A tyrosine, set between a leucine and an isoleucine on a short strand, marks a site bordered by helices and loops on the target, a ribosomal protein eL8/eL30/eS12/Gadd45 domain-containing protein from Eubacteriales.

Target sequence: MRNWRRRWSSLQNRKVWGYLGLAARAGKAVSGSFCVERSVRRRRAKLVIVSQDASENTKKAFRDLCTYYKVPLYIFGSSDELGKTLGKEFRILAAIEDEGLARAAAGQLEQEPSIGGSKYGE

The binder was a 118-residue nanobody with this starting sequence: EVQLVESGGGLVQPGGSLTLSCAASGFTYPFGTMAWYRQAPGKKRELVAAIDFFGSTKYMDSVKGRFTISRDNAKNSVYLQMNSLRAEDTAVYYCARRDYGITNTVSWGQGTLVTVSS

Residues are numbered sequentially along each chain, not by an antibody scheme. All structures and binding effects were predicted by computation, and none was measured.

## Step 1: Position 58

Changing Lys58 to Arg in the binder's CDR2 left predicted affinity about the same, and the change was dropped. The starting design could not be placed reliably on the target, and the arginine, which preserved the positive charge, only grazed target Gln111.

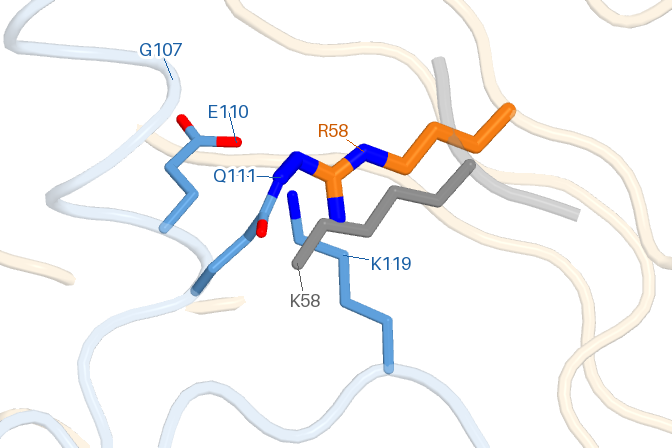
Lys58 to Arg near Glu110 and Gln111, with the old side chain gray, the new one orange and target residues blue. Here and below, any dashes link polar atoms that lie close in one sampled model; the text follows the consensus of the predictions, so the two can differ.

## Step 2: Position 29

Tyr29 to Ser in CDR1 was neither favored nor disfavored by the calculation, so tyrosine stayed. The small serine found no consistent partner on the target.

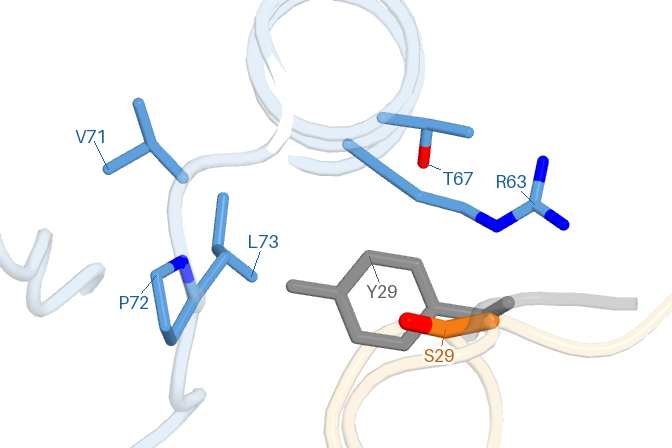
Tyr29 to Ser, with target Arg63, Thr67 and Leu73.

## Step 3: Position 54

Phe54 to Tyr in CDR2 also made little difference to predicted binding. The tyrosine hydrogen-bonded to the target's Lys46 backbone and lay against Pro72, Arg103 and Ala106, but these contacts brought no clear advantage, and the starting design was retained.

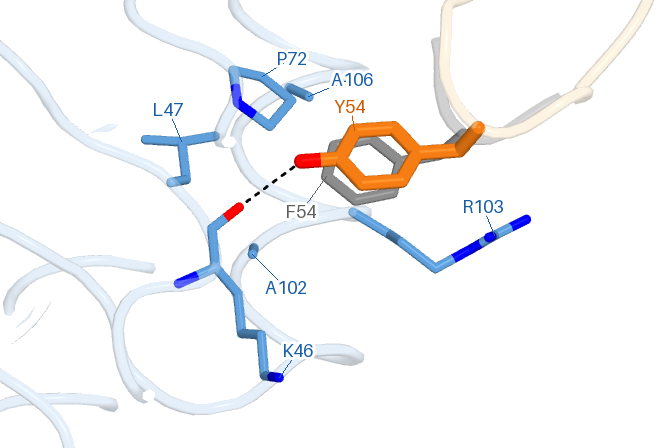
Phe54 to Tyr, with target Lys46, Pro72, Arg103 and Ala106.

## Step 4: Positions 52 and 106

Asp52 to Asn in CDR2 and Val106 to Tyr in CDR3, made together, greatly increased predicted affinity, and both were carried forward. The binder now had a defined placement, with Asn52 touching and hydrogen-bonding to target Glu110, while Tyr106 made no lasting contact. A neutral amide may have relieved repulsion between two carboxylates, but neither change was tested alone, so the credit could not be assigned.

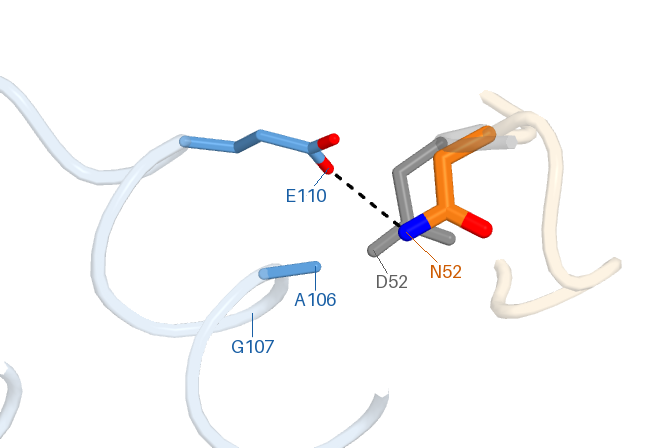
Asp52 to Asn, with target Ala106, Gly107 and Glu110.

## Step 5: Position 102

With Ile102 changed to Trp in CDR3, predicted affinity roughly matched that of the best design so far, and isoleucine was kept. Both side chains rested on target Arg63. The larger ring found no new partner, and binder Tyr100 lost its backbone hydrogen bond to target Ile75.

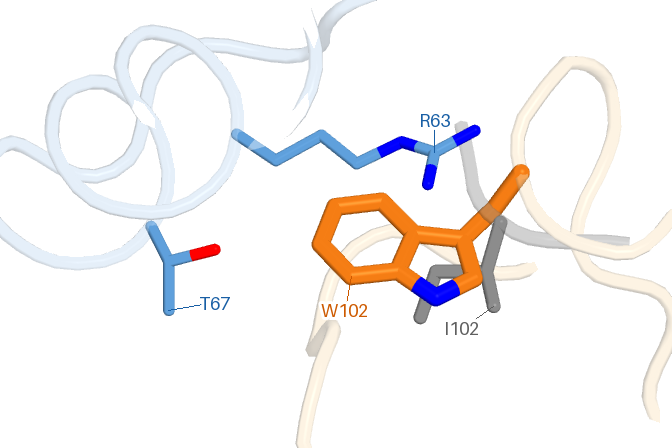
Ile102 to Trp, with target Arg63 and Thr67.

## Step 6: Position 98

Arg98 to Val in CDR3 was predicted to stabilize the complex and was adopted. The arginine had made no persistent contact, whereas valine sat against target Pro113. A compact hydrocarbon side chain probably suited the nonpolar proline ring better than a long, charged one.

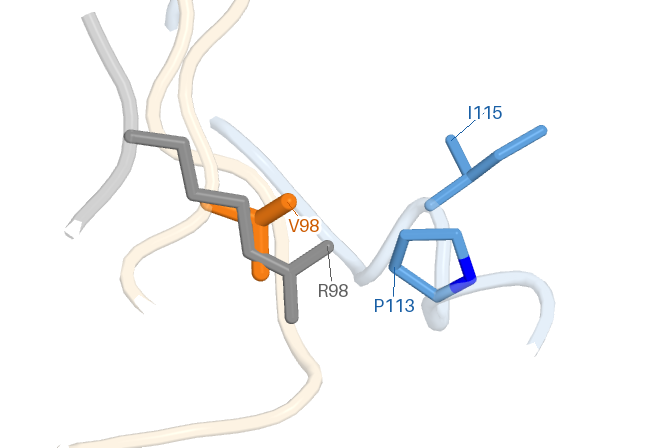
Arg98 to Val, with target Pro113 and Ile115.

## Step 7: Position 101

The modelled interaction became much weaker with Gly101 to Tyr in CDR3, which was rejected. Glycine's backbone had hydrogen-bonded to target Arg63 and to the Leu73 backbone. Tyrosine traded these bonds for packing against target Lys59, Arg63, Leu73 and Ile75, and the binder moved.

Binder Lys58 gained a salt bridge to target Glu112, but Phe54 left target Leu47, Val98 left target Pro113, and Tyr100 lost its backbone bond to target Ile75. The ring seemingly pried the loop off the target strand.

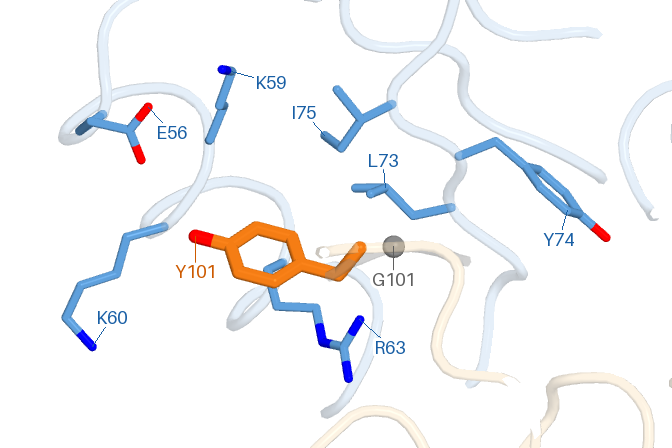
Gly101 to Tyr, with target Lys59, Arg63, Leu73 and Ile75.

## Step 8: Position 101

Gly101 to Phe was strongly disfavored by the calculation and discarded. The ring met target Arg63 and Ile75, but glycine's hydrogen bonds disappeared. The binder shifted, separating Phe31 from target Thr67 and Phe54 from target Leu47, and again breaking Tyr100's backbone bond. Since phenylalanine has no hydroxyl, bulk was the likely problem with both aromatics.

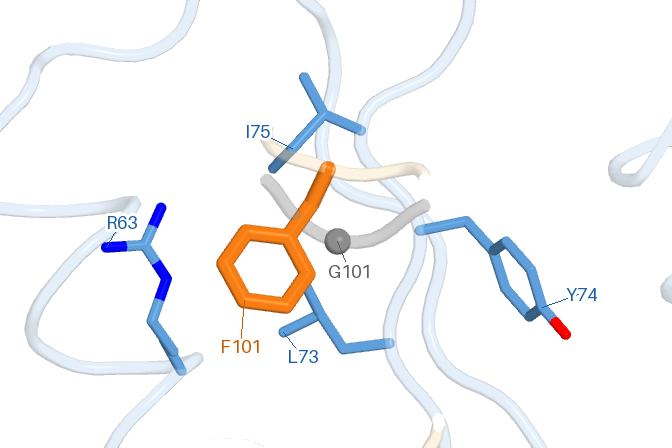
Gly101 to Phe, with target Arg63 and Ile75.

## Step 9: Position 101

Gly101 to Ala left predicted binding essentially unchanged, and glycine remained. Alanine preserved the backbone bond to target Arg63 and packed against Arg63 and Leu73. This may have offset losing the Leu73 hydrogen bond and the contacts of binder Tyr29 and Phe54 with target Arg63 and Leu47, respectively. There appeared to be room for a methyl group, though not a ring.

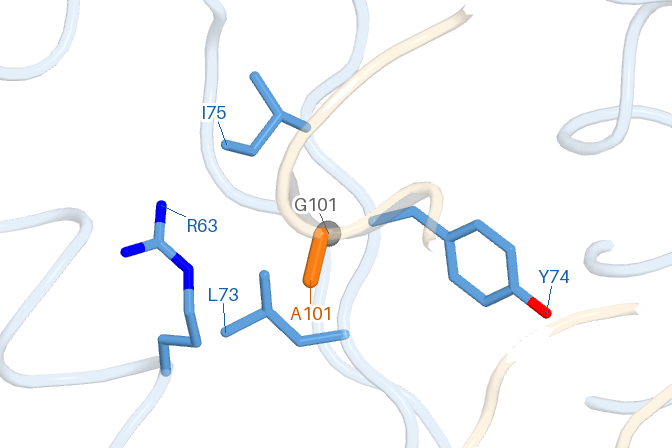
Gly101 to Ala, with target Arg63 and Leu73.

## Step 10: Position 98

Val98 to Lys was predicted to diminish binding and was not kept. Lysine exchanged valine's packing on target Pro113 for a salt bridge with Glu112. As the binder repositioned, Tyr29 lost contact with target Leu73, Gly101 lost its backbone bond to that residue, and Tyr106 came off target Pro113. The new charge pair apparently could not compensate, consistent with valine's earlier advantage over arginine.

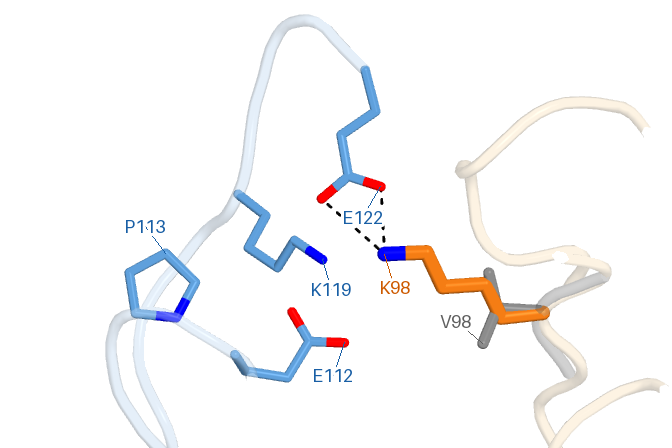
Val98 to Lys, with target Glu112 and Pro113.

## Step 11: Position 100

Predicted affinity decreased sharply with Tyr100 to His in CDR3, so tyrosine stayed. It had packed against target Tyr74, Glu110 and Pro113 and hydrogen-bonded to the backbones of Ile75 and Gln111. Histidine held the Tyr74, Glu110 and Ile75 contacts but missed Pro113 and Gln111, and the displaced binder lost Phe54's contact with target Leu47. The smaller ring probably lacked the reach to span this surface.

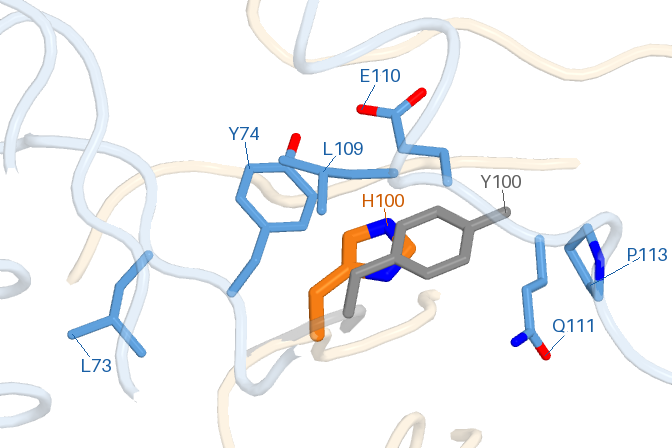
Tyr100 to His, with target Tyr74, Glu110, Gln111 and Pro113.

## Step 12: Position 32

Gly32 to Ala in CDR1 strengthened the modelled interaction and gave a new best design so far. Neither residue steadily touched the target, so the effect was presumably indirect, perhaps through a less flexible loop.

The binder settled differently, with Asp99 forming a salt bridge to target Arg63 and Tyr106 meeting target Lys119. Binder Tyr29 switched its packing from target Leu73 to Thr67, which binder Pro30 and Phe31 no longer touched.

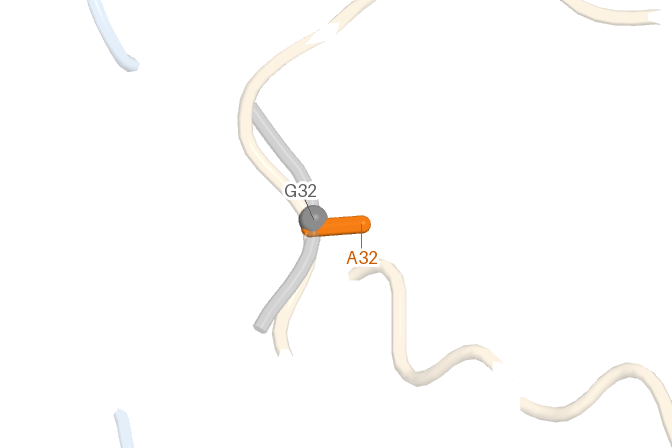
Gly32 to Ala, with no target residue near enough to be drawn.

## Step 13: Position 28

Thr28 to His in CDR1 was predicted to destabilize the complex and was dropped. Threonine had only brushed target Thr67, and histidine had no regular contact, so local packing explained little. Farther away, binder Thr33 and Asn52 gained contacts with target Glu110, while Arg45 parted from target Tyr120 and Tyr106 from target Lys119.

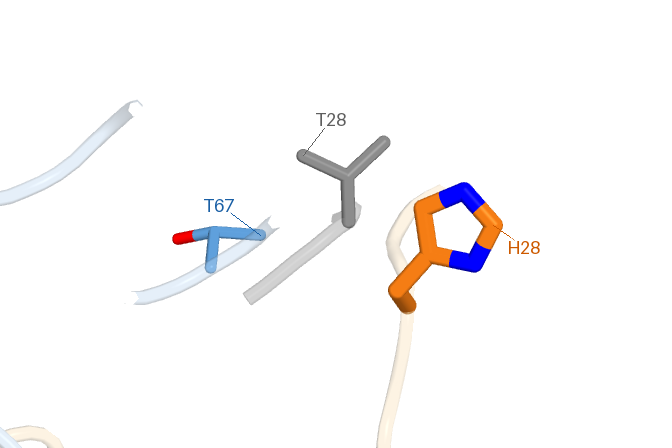
Thr28 to His, with target Thr67.

## Step 14: Position 100

Tyr100 to Arg greatly diminished predicted binding and was rejected. In the best design so far, tyrosine lay against target Tyr74 and Glu110 and hydrogen-bonded to the Ile75 and Glu110 backbones. With arginine, no reliable placement emerged, suggesting that a flexible, charged chain could not stand in for the ring.

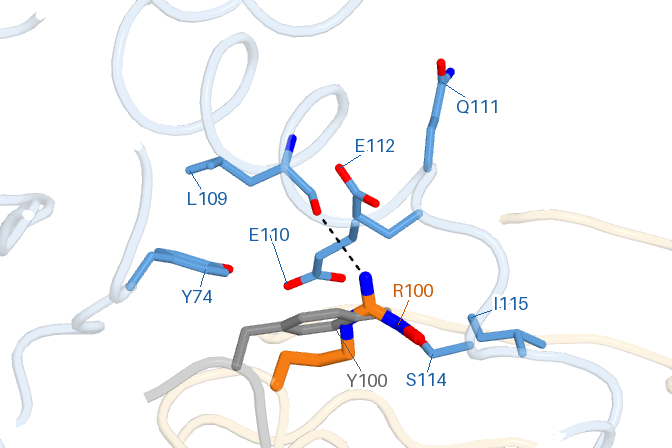
Tyr100 to Arg, with target Tyr74, Leu109 and Glu110.

## Step 15: Position 106

Changing Tyr106 to Asn made the modelled interaction far weaker, and tyrosine was retained. Its ring had rested on target Lys119, whereas asparagine scarcely reached Pro113. The binder moved, its Thr33 and Asn52 gaining contacts with target Glu110 and its Phe53 with target Pro72, while Tyr29 and Gly101 both lost hold of target Arg63. A broad side chain here may have steadied the whole orientation.

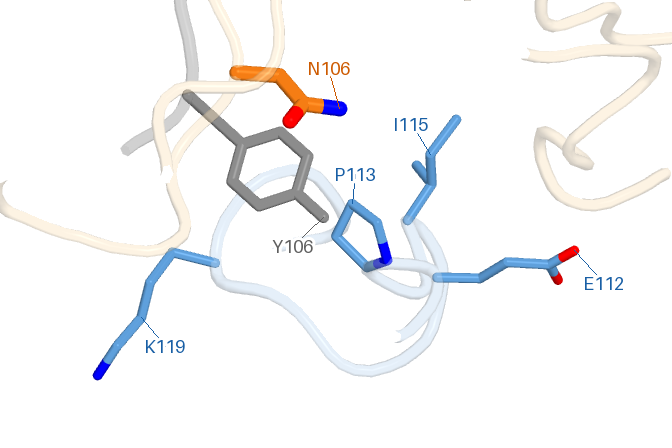
Tyr106 to Asn, with target Pro113 and Lys119.

## Step 16: Position 100

The calculation strongly disfavored Tyr100 to Val, which was discarded. Where tyrosine had engaged target Tyr74, Ile75 and Glu110, valine gave no dependable binding arrangement. Together with histidine and arginine, this suggested that neither a ring, length nor hydrophobicity alone was enough.

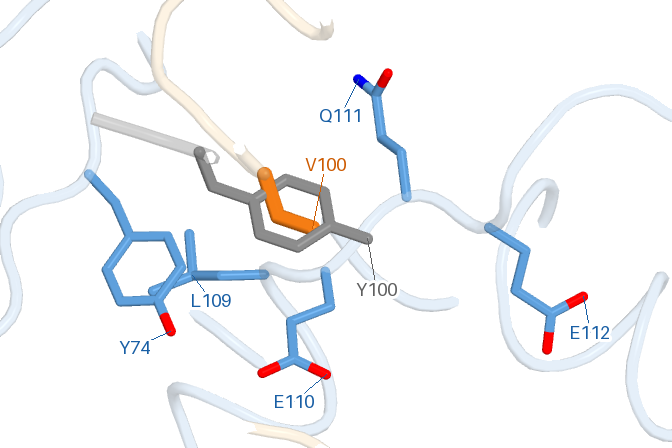
Tyr100 to Val, with target Tyr74, Leu109 and Glu110.

## The final design and the target's preferences

The best design overall carried Gly32 to Ala, Asp52 to Asn, Arg98 to Val and Val106 to Tyr. Its predicted affinity was far above that of the start, although the interface was modelled with only moderate confidence.

Final sequence: EVQLVESGGGLVQPGGSLTLSCAASGFTYPFATMAWYRQAPGKKRELVAAINFFGSTKYMDSVKGRFTISRDNAKNSVYLQMNSLRAEDTAVYYCARVDYGITNTYSWGQGTLVTVSS

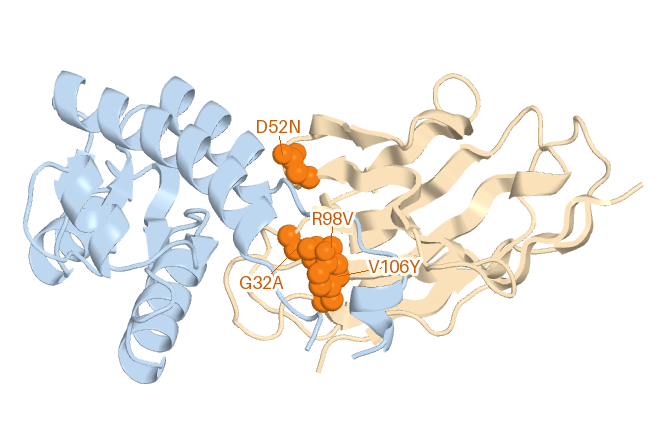
The final complex, with the target pale blue, the binder pale orange and side chains that differ from the start as orange spheres.

The predictions favored a binder whose CDR3 lay along the target strand. Tyr100 was central, pairing its backbone with target Ile75 and placing its ring against Tyr74 and Glu110. Target Arg63 was held by the binder's acidic Asp99, the Gly101 backbone, and the side chains of Tyr29 and Ile102. Binder Arg97 also lay near Arg63, a possible repulsion that went untested. Around this core, binder Phe31 and Phe54 covered target Pro72, Asn52 bonded to target Glu110, Tyr106 rested on target Lys119, and framework Arg45 met target Tyr120.

Among the binder residues tried, the calculations preferred tyrosine at 100 and 106, glycine or alanine at 101, nonpolar valine at 98 and alanine at 32. A neutral amide at 52 was favored too, though it was introduced only alongside Tyr106. They disfavored replacing Tyr100, aromatic bulk at 101, long basic side chains at 98, asparagine at 106 and histidine at 28, in several cases despite a new salt bridge or hydrogen bond.